# Shaping a nanobody interface on a cro/C1-type helix-turn-helix protein

The target was an HTH cro/C1-type domain-containing protein, and the sequence used may represent just one domain of it. The site lay across helices and adjoining loops, where many charged side chains were mixed with a few hydrophobic ones.

Target sequence: MKNRLEALRKERGLKQEDLAKALEVSRQTIGSLENGRYNPSIQLAFRIARYFEMPIEDIFIYEEEEK

Starting binder, a nanobody (VHH) of 119 residues: QLQLVESGGGLVQPGGSLRLSCEASGFTYSRLSTYWYRQAPGKQRELVAFITRDGTTHYADSVKGRFTISRDNAKNTVYLQMNSLRPEDTAIYYCAKYIFQYGRDIPYWGKGTPVTVSS

The predicted pose of the binder on its target:
């Protein structure tokens, strides 16, 4: 799933480790999320949206053509 | 609209303390997450600390245990208490907020407040 997670993190000057600590996940989880290999659970997606203070749909891009 | 004004910088001896303030005008956004960055001469700007809308705090490893970020919602102000200051803390300190508007994540920066820690 396409997402803006890496761009949003870098814009704020956060290392992957910083975001991982804030979201209480591993750095490897952040890396997998950012490259699109791992889709978050719905709870994690909400926590990410609350962290960035923006809608889930503006972070995780659902494209119907991928289905 | 949203304006951020830093204050409280100055000259201090190593081991000393300063409290920086970031006052937000336009109270609608005063409670959103606030970030403190610093930039030393010849270096890139780096994250120092932030406080989320919920009041949760995070610190860069280089300042953890020495700096404390806090918020006073009545004054629309976020503070950075800096203790045990070291010469490497010398920088211009900026506060910032990120506002999601018009489908974009838009940064708003203060003008900066200089901090000098001299031996």
């Amino acid at each position: 799933m396409k997402n803006r997670l890496e761009a949003l993190r870098k814009e704020r000057g956060l290392k992957q480790e910083d975001l991982a600590k804030a979201l209480e996940v591993s750095r490897q989880t952040i890396g997998s999320l950012e490259n699109g290999r791992y889709n978050p659970s719905i709870q994690l997606a909400f926590r990410i949206a609350r962290y960035f203070e923006m809608p889930i749909e503006d972070i995780f891009i659902y494209e119907e053509e991928e289905k | 609209q949203l304006q951020l004004v830093e204050s409280g910088g100055g000259l201090v001896q190593p081991g000393g303390s300063l409290r920086l303030s970031c006052e937000a005008s336009g109270f609608t956004y005063s409670r959103l997450s606030t970030y403190w960055y610093r930039q030393a001469p010849g270096k890139q700007r780096e994250l120092v600390a932030f406080i989320t809308r919920d009041g949760t705090t995070h610190y860069a490893d280089s300042v953890k245990g020495r700096f404390t970020i806090s918020r006073d919602n009545a004054k629309n102000t976020v503070y950075l208490q800096m203790n045990s200051l070291r010469p490497e803390d010398t920088a211009i300190y900026y506060c910032a907020k990120y506002i999601f508007q018009y489908g974009r994540d838009i940064p708003y920066w203060g003008k900066g407040t200089p901090v000098t820690v001299s031996s």

All structures here were predicted and all outcomes were computed from their interfaces, so nothing was measured. Residues are numbered sequentially along each chain, without an antibody numbering scheme.

## The CDRs around target Arg12 and Glu53

The Phe100Leu variant, altered in CDR3, was set against the starting design, and its predicted binding was inferior. Binder Phe100 had rested against target Met54, Pro55 and Asp58, whereas the leucine design could not be placed reliably on the target. Leucine is hydrophobic but lacks a broad, flat ring, so hydrophobicity alone was apparently not enough here.

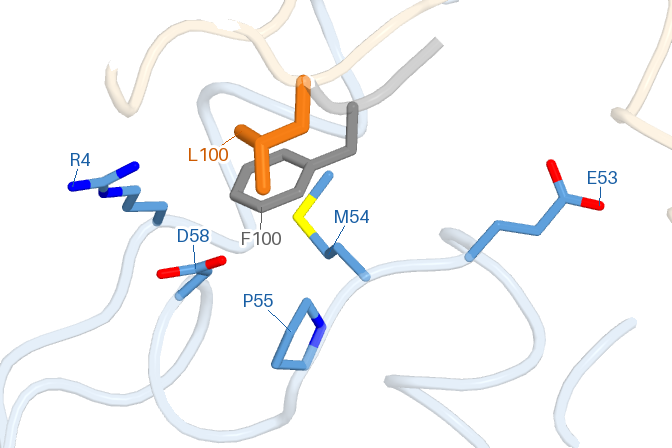
Phe100Leu, with the old side chain in gray, the new one in orange and target Arg4, Glu53, Met54, Pro55 and Asp58 in blue. Each close-up shows one of several predicted models, with close polar atoms joined by dashes; a bond that most other predictions lack is treated as absent in the text.

According to the model, Arg53Phe in CDR2 likely diminished binding greatly. Binder Arg53 had only grazed target Glu53, yet with phenylalanine no dependable binding arrangement emerged. So light a contact did not explain so large a loss, although a positive charge near the glutamate may have mattered.

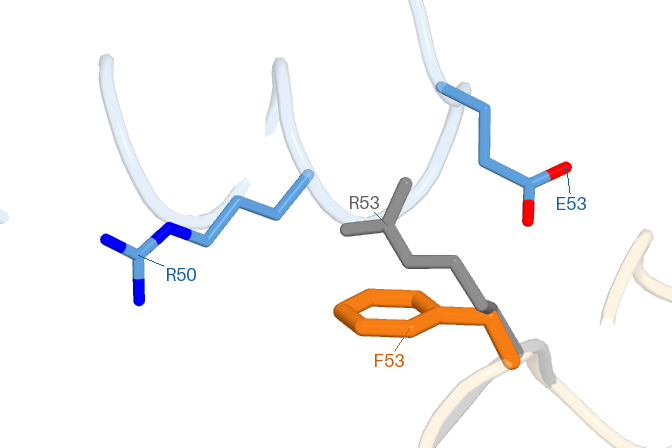
Arg53Phe laid onto the earlier design's pose, beside target Arg50 and Glu53.

Following Asp105His in CDR3, predicted binding was reduced. Binder Asp105 had formed a salt bridge with target Arg12 and touched Leu8, while sitting near the similarly charged Glu11. The histidine design's position on the target was uncertain. Histidine is mostly neutral, and losing the salt bridge probably cost more than was gained by easing the repulsion.

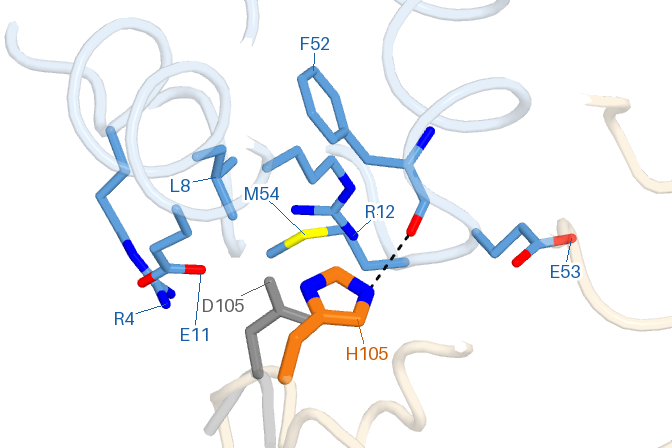
Asp105His among target residues including Arg4, Leu8, Glu11, Arg12 and Met54.

The Leu32Ile variant in CDR1 was compared with the starting design, and its computed binding was about the same. Both side chains made only glancing contact with target Glu53, which suggested that moving the branch point mattered little at this spot. Leucine stayed.

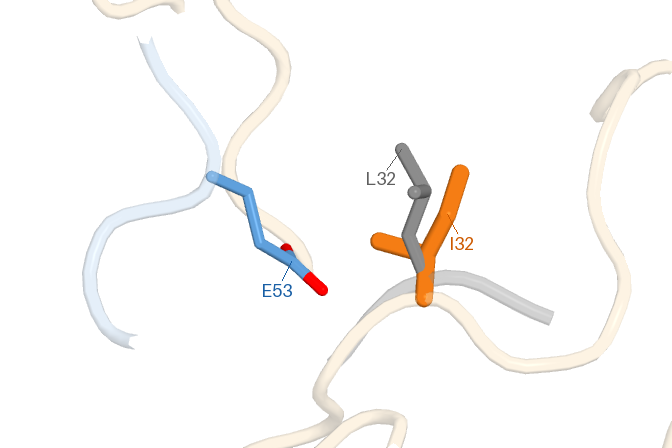
Leu32Ile next to target Glu53.

The model indicated that Tyr35Phe, also in CDR1, likely weakened binding severely. Binder Tyr35 had both lain against target Arg12 and hydrogen bonded to it, and the phenylalanine design had no trustworthy placement. Because this replacement removed only the hydroxyl, it pointed to hydrogen bonding as an important part of what the tyrosine supplied.

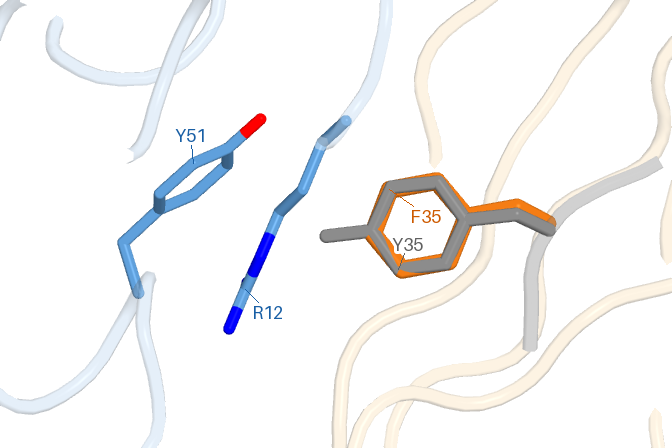
Tyr35Phe with target Arg12 and Tyr51.

After Arg53His in CDR2, modelled binding was reduced. The arginine's faint contact with target Glu53 gave way to a complex too uncertain to interpret. Histidine is polar, but like phenylalanine it lacks arginine's reach and dependable positive charge, which may be why neither could stand in for it.

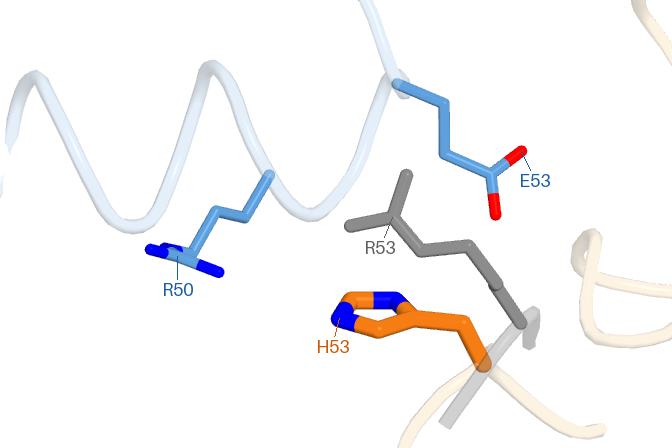
Arg53His near target Arg50 and Glu53.

Set against the starting design, the CDR3 variant Tyr98Arg was inferior in predicted binding. Binder Tyr98 had packed against target Glu11 and Arg12 and hydrogen bonded to the Glu11 backbone. The arginine design could not be positioned with confidence. An arginine might pair with Glu11, but it would also bring positive charge toward Arg12 and give up the ring's packing surface.

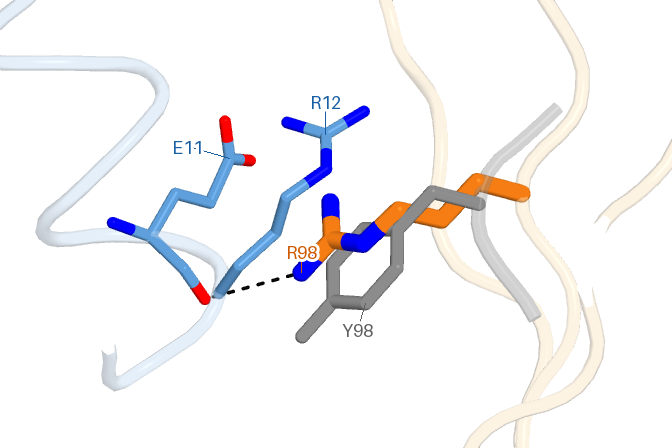
Tyr98Arg beside target Glu11 and Arg12.

Going by the model, Asp105Gly in CDR3 likely diminished binding. Glycine removed the side chain that had met target Leu8 and Arg12, and the resulting complex was poorly defined. Extra loop flexibility may have contributed, but the feature shared with the histidine design was the missing negative charge.

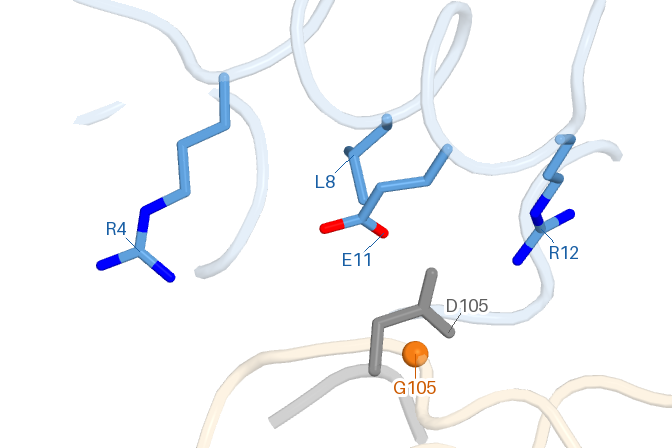
Asp105Gly with target Arg4, Leu8, Glu11 and Arg12.

With Phe100Pro in CDR3, predicted binding fell sharply. The ring that had covered target Met54, Pro55 and Asp58 was gone, and no reliable pose was found. Proline also restricts the backbone and removes its amide hydrogen, so a distorted loop could explain why it fared worse than leucine. The starting sequence remained the best design so far.

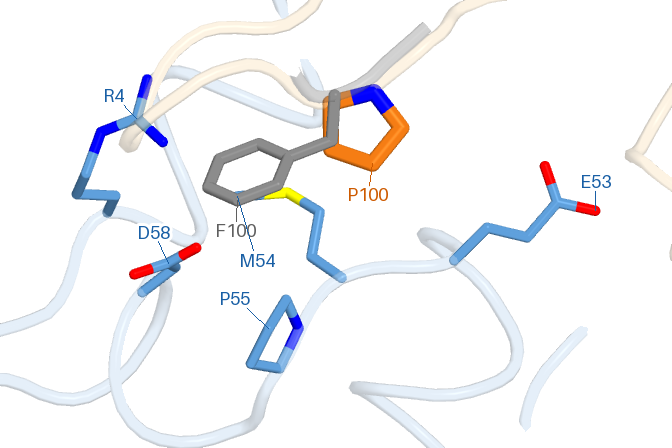
Phe100Pro with target Arg4, Glu53, Met54, Pro55 and Asp58.

## The target's Lys21 helix and the surface under CDR3

The His58Thr variant in CDR2 was weighed against the starting design, and its predicted binding was superior. Binder His58 had leaned on target Lys21, whereas the threonine met Asp18, about a turn earlier in the helix. Elsewhere, binder Phe50 gained contact with target Asp18 and binder Asp105 with target Met54, although binder Ser33 lost a hydrogen bond to target Glu53. The smaller, branched side chain may have let the surfaces settle together more closely. This replacement was carried forward.

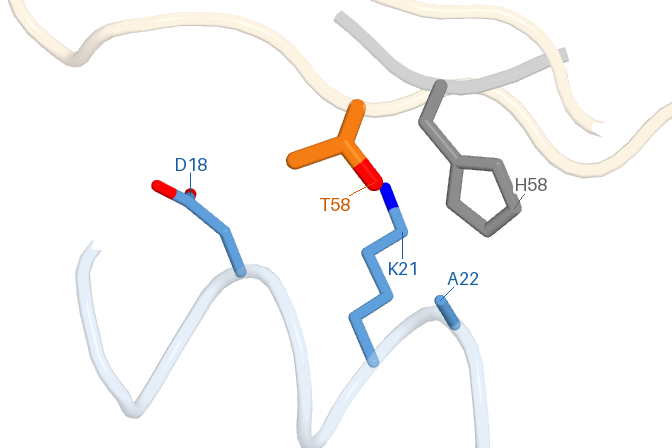
His58Thr beside target Asp18, Lys21 and Ala22.

On that new background, the model suggested that Phe100Gly in CDR3 likely weakened binding. In place of the ring's packing against target Met54, Pro55 and Asp58, glycine only skimmed Phe52, Glu53 and Met54. Binder Thr56 picked up contact with target Lys21, and binder Gly103 made a backbone hydrogen bond to target Arg4, but these apparently did not make up for the ring. Phe100 was kept.

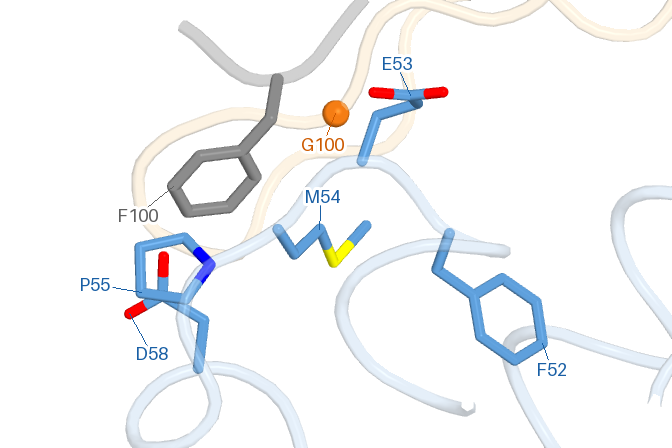
Phe100Gly with target Phe52, Glu53, Met54, Pro55 and Asp58.

Following Thr56Ile in CDR2, computed binding was enhanced. Threonine had scarcely reached target Lys21, Ala22 and Glu24, while isoleucine packed against them. Binder Arg53 also came up against target Arg50, despite their like charges. Isoleucine keeps threonine's branching but is larger and nonpolar, which probably suited the alanine and the carbon stems of its charged neighbours. The design carrying Thr56Ile + His58Thr became the best design so far.

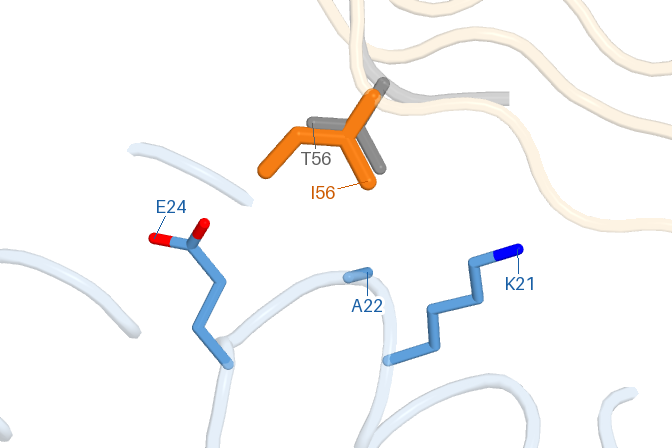
Thr56Ile beside target Lys21, Ala22 and Glu24.

The CDR3 variant Asp105Thr was compared with that design, and its modelled binding was inferior. Threonine hydrogen bonded to target Glu11, but gave up the salt bridge with Arg12 and the packing against Leu8 and Met54. Binder Asp54 and Gly103 gained contacts with target Arg50 and Arg4, respectively, while binder Ile56 lost touch with target Lys21 and binder Asp61 lost a salt bridge with target Lys15. As with histidine and glycine, relieving the repulsion from Glu11 seemed a poor trade for the pairing with Arg12.

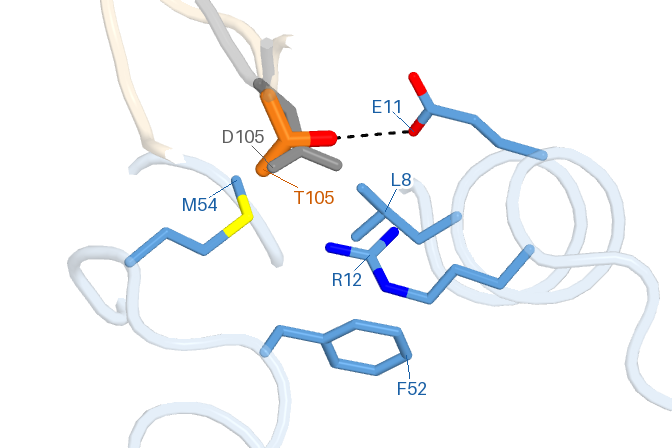
Asp105Thr among target Leu8, Glu11, Arg12, Phe52 and Met54.

By the model's account, Ile56Gln in CDR2 likely diminished binding. Glutamine merely brushed target Lys21, Ala22 and Glu24, where isoleucine had packed. Binder Tyr98 regained its hydrogen bond to the target Glu11 backbone and binder Arg53 no longer held its charge close to target Arg50, but the salt bridge from binder Asp61 to target Lys15 was lost. Since both polar residues at position 56 made only light contact, nonpolar bulk appeared to matter more than length. Ile56 stayed.

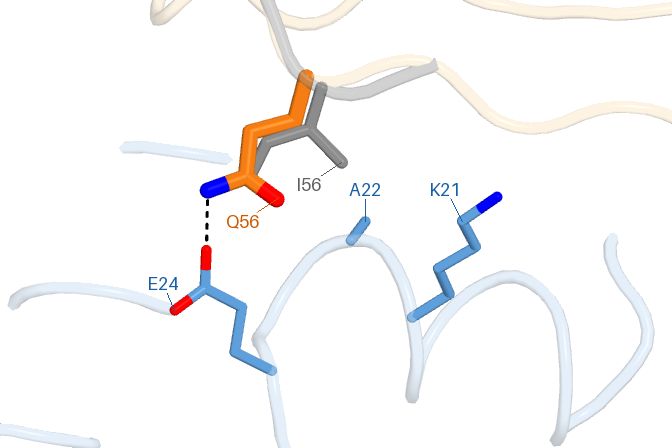
Ile56Gln with target Lys21, Ala22 and Glu24.

## The charged patches at target Glu53 and Glu11

After Arg53Glu in CDR2, predicted binding was greatly reduced. In the best design so far, binder Arg53 packed against target Arg50 and Glu53 and formed a salt bridge with the latter. The glutamate design yielded no convincing complex. Reversing the charge could in principle have attracted Arg50, but it would also have set an acid against Glu53. Together with the phenylalanine and histidine results, this suggested that target Glu53 was the more important partner.

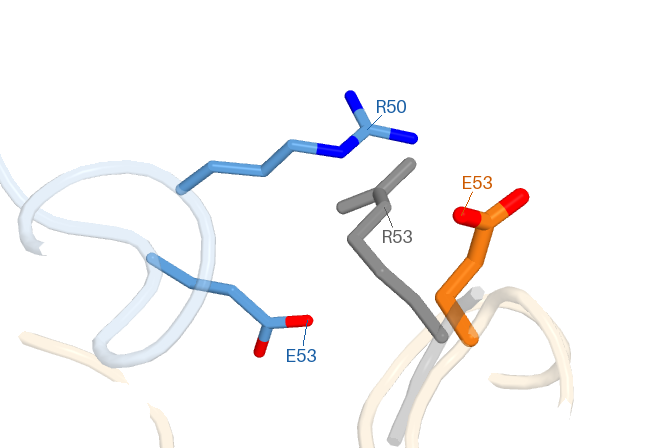
Arg53Glu superimposed on the earlier design's pose, with target Arg50 and Glu53.

The Tyr98Glu variant in CDR3 was set against the best design so far, and its computed binding was far inferior. Tyrosine had lain across target Glu11 and Arg12, and the model could not settle on a placement with glutamate. Neither charge had substituted for the ring, which argued for a packing role. Repulsion from target Glu11 may have added to the penalty here.

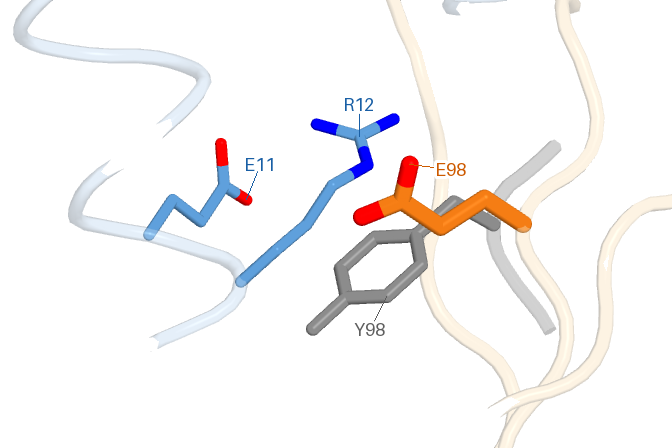
Tyr98Glu laid onto the earlier design's pose, with target Glu11 and Arg12.

## The surfaces at target Asp18 and Asp58

From what the model showed, Thr58Val in CDR2 likely enhanced binding. Threonine had packed against target Asp18, and valine kept that contact while adding Lys21 and Ala22. Binder Ile56 lost its packing against target Lys21, binder Thr57 lost a backbone hydrogen bond to the same lysine, and binder Asp61 lost its salt bridge with target Lys15. Valine has nearly threonine's shape, with a methyl in place of the hydroxyl, so broader nonpolar contact with the helix plausibly outweighed those losses. Val58 was carried forward.

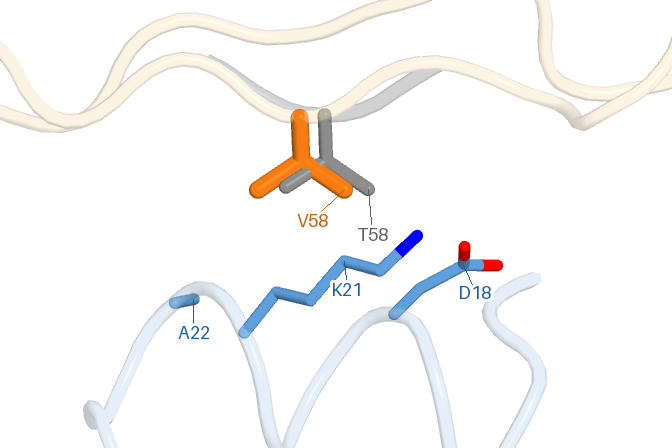
Thr58Val beside target Asp18, Lys21 and Ala22.

Following Phe100Tyr in CDR3, predicted binding was essentially unaltered. Tyrosine preserved the contacts with target Met54, Pro55 and Asp58 and added a hydrogen bond to Asp58. That bond may have done little more than repay the cost of taking water away from the polar groups. The ring seemed to be the part that counted, and Phe100 was retained.

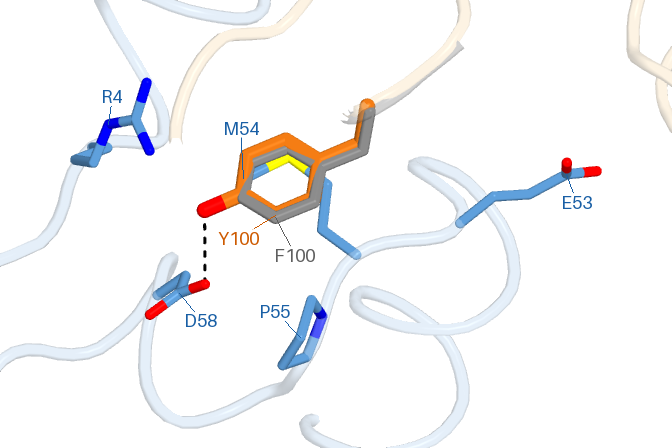
Phe100Tyr with target Arg4, Glu53, Met54, Pro55 and Asp58.

## The whole interface

The best design overall differed from the start by Thr56Ile + His58Val. Its predicted binding was far better than the starting nanobody's, and its interface was modelled with confidence.

Final sequence: QLQLVESGGGLVQPGGSLRLSCEASGFTYSRLSTYWYRQAPGKQRELVAFITRDGITVYADSVKGRFTISRDNAKNTVYLQMNSLRPEDTAIYYCAKYIFQYGRDIPYWGKGTPVTVSS

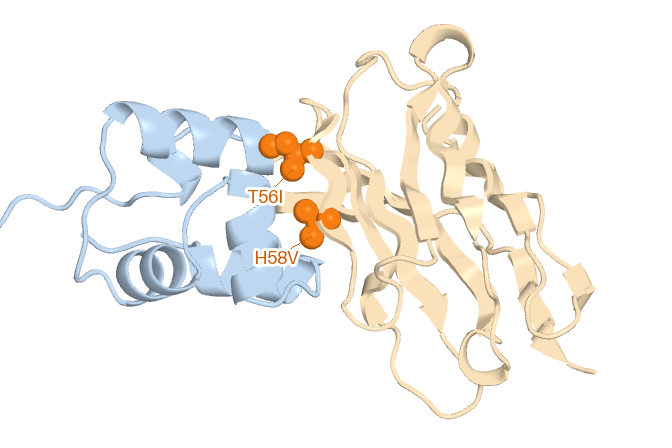
The final complex, with the target in pale blue, the binder in pale orange and the side chains from Thr56Ile + His58Val as orange spheres.

The predictions favored a binder that surrounded target Arg12 with aromatic rings, hydrogen bonding groups and a negative charge. That meant a tyrosine with its hydroxyl at binder position 35, which in the final complex also hydrogen bonded to target Tyr51, along with tyrosine at 98 and aspartate at 105. Binder Tyr37 also engaged target Arg12, and binder Leu47 and Phe50 covered target Leu14, though these positions were never varied.

Around the target's Glu53 loop, the predictions favored arginine at binder position 53 and an aromatic ring at 100, with phenylalanine and tyrosine serving about equally. Binder position 32 accepted either leucine or isoleucine. Along the target stretch from Asp18 to Glu24, where all the computed gains arose, the preference was for branched hydrophobic side chains: isoleucine at binder position 56 and valine at 58.

The binder changes that the predictions disfavored were removing the hydroxyl at 35, trading the ring at 98 for a charge, giving up the ring at 100 (especially for proline), and using polar side chains at 56 or 58. Removing the charge at 53 or 105, or reversing it at 53, also fared badly. Each of those residues sat near a like charge on the target, but its salt bridge appeared to be worth more than the repulsion cost.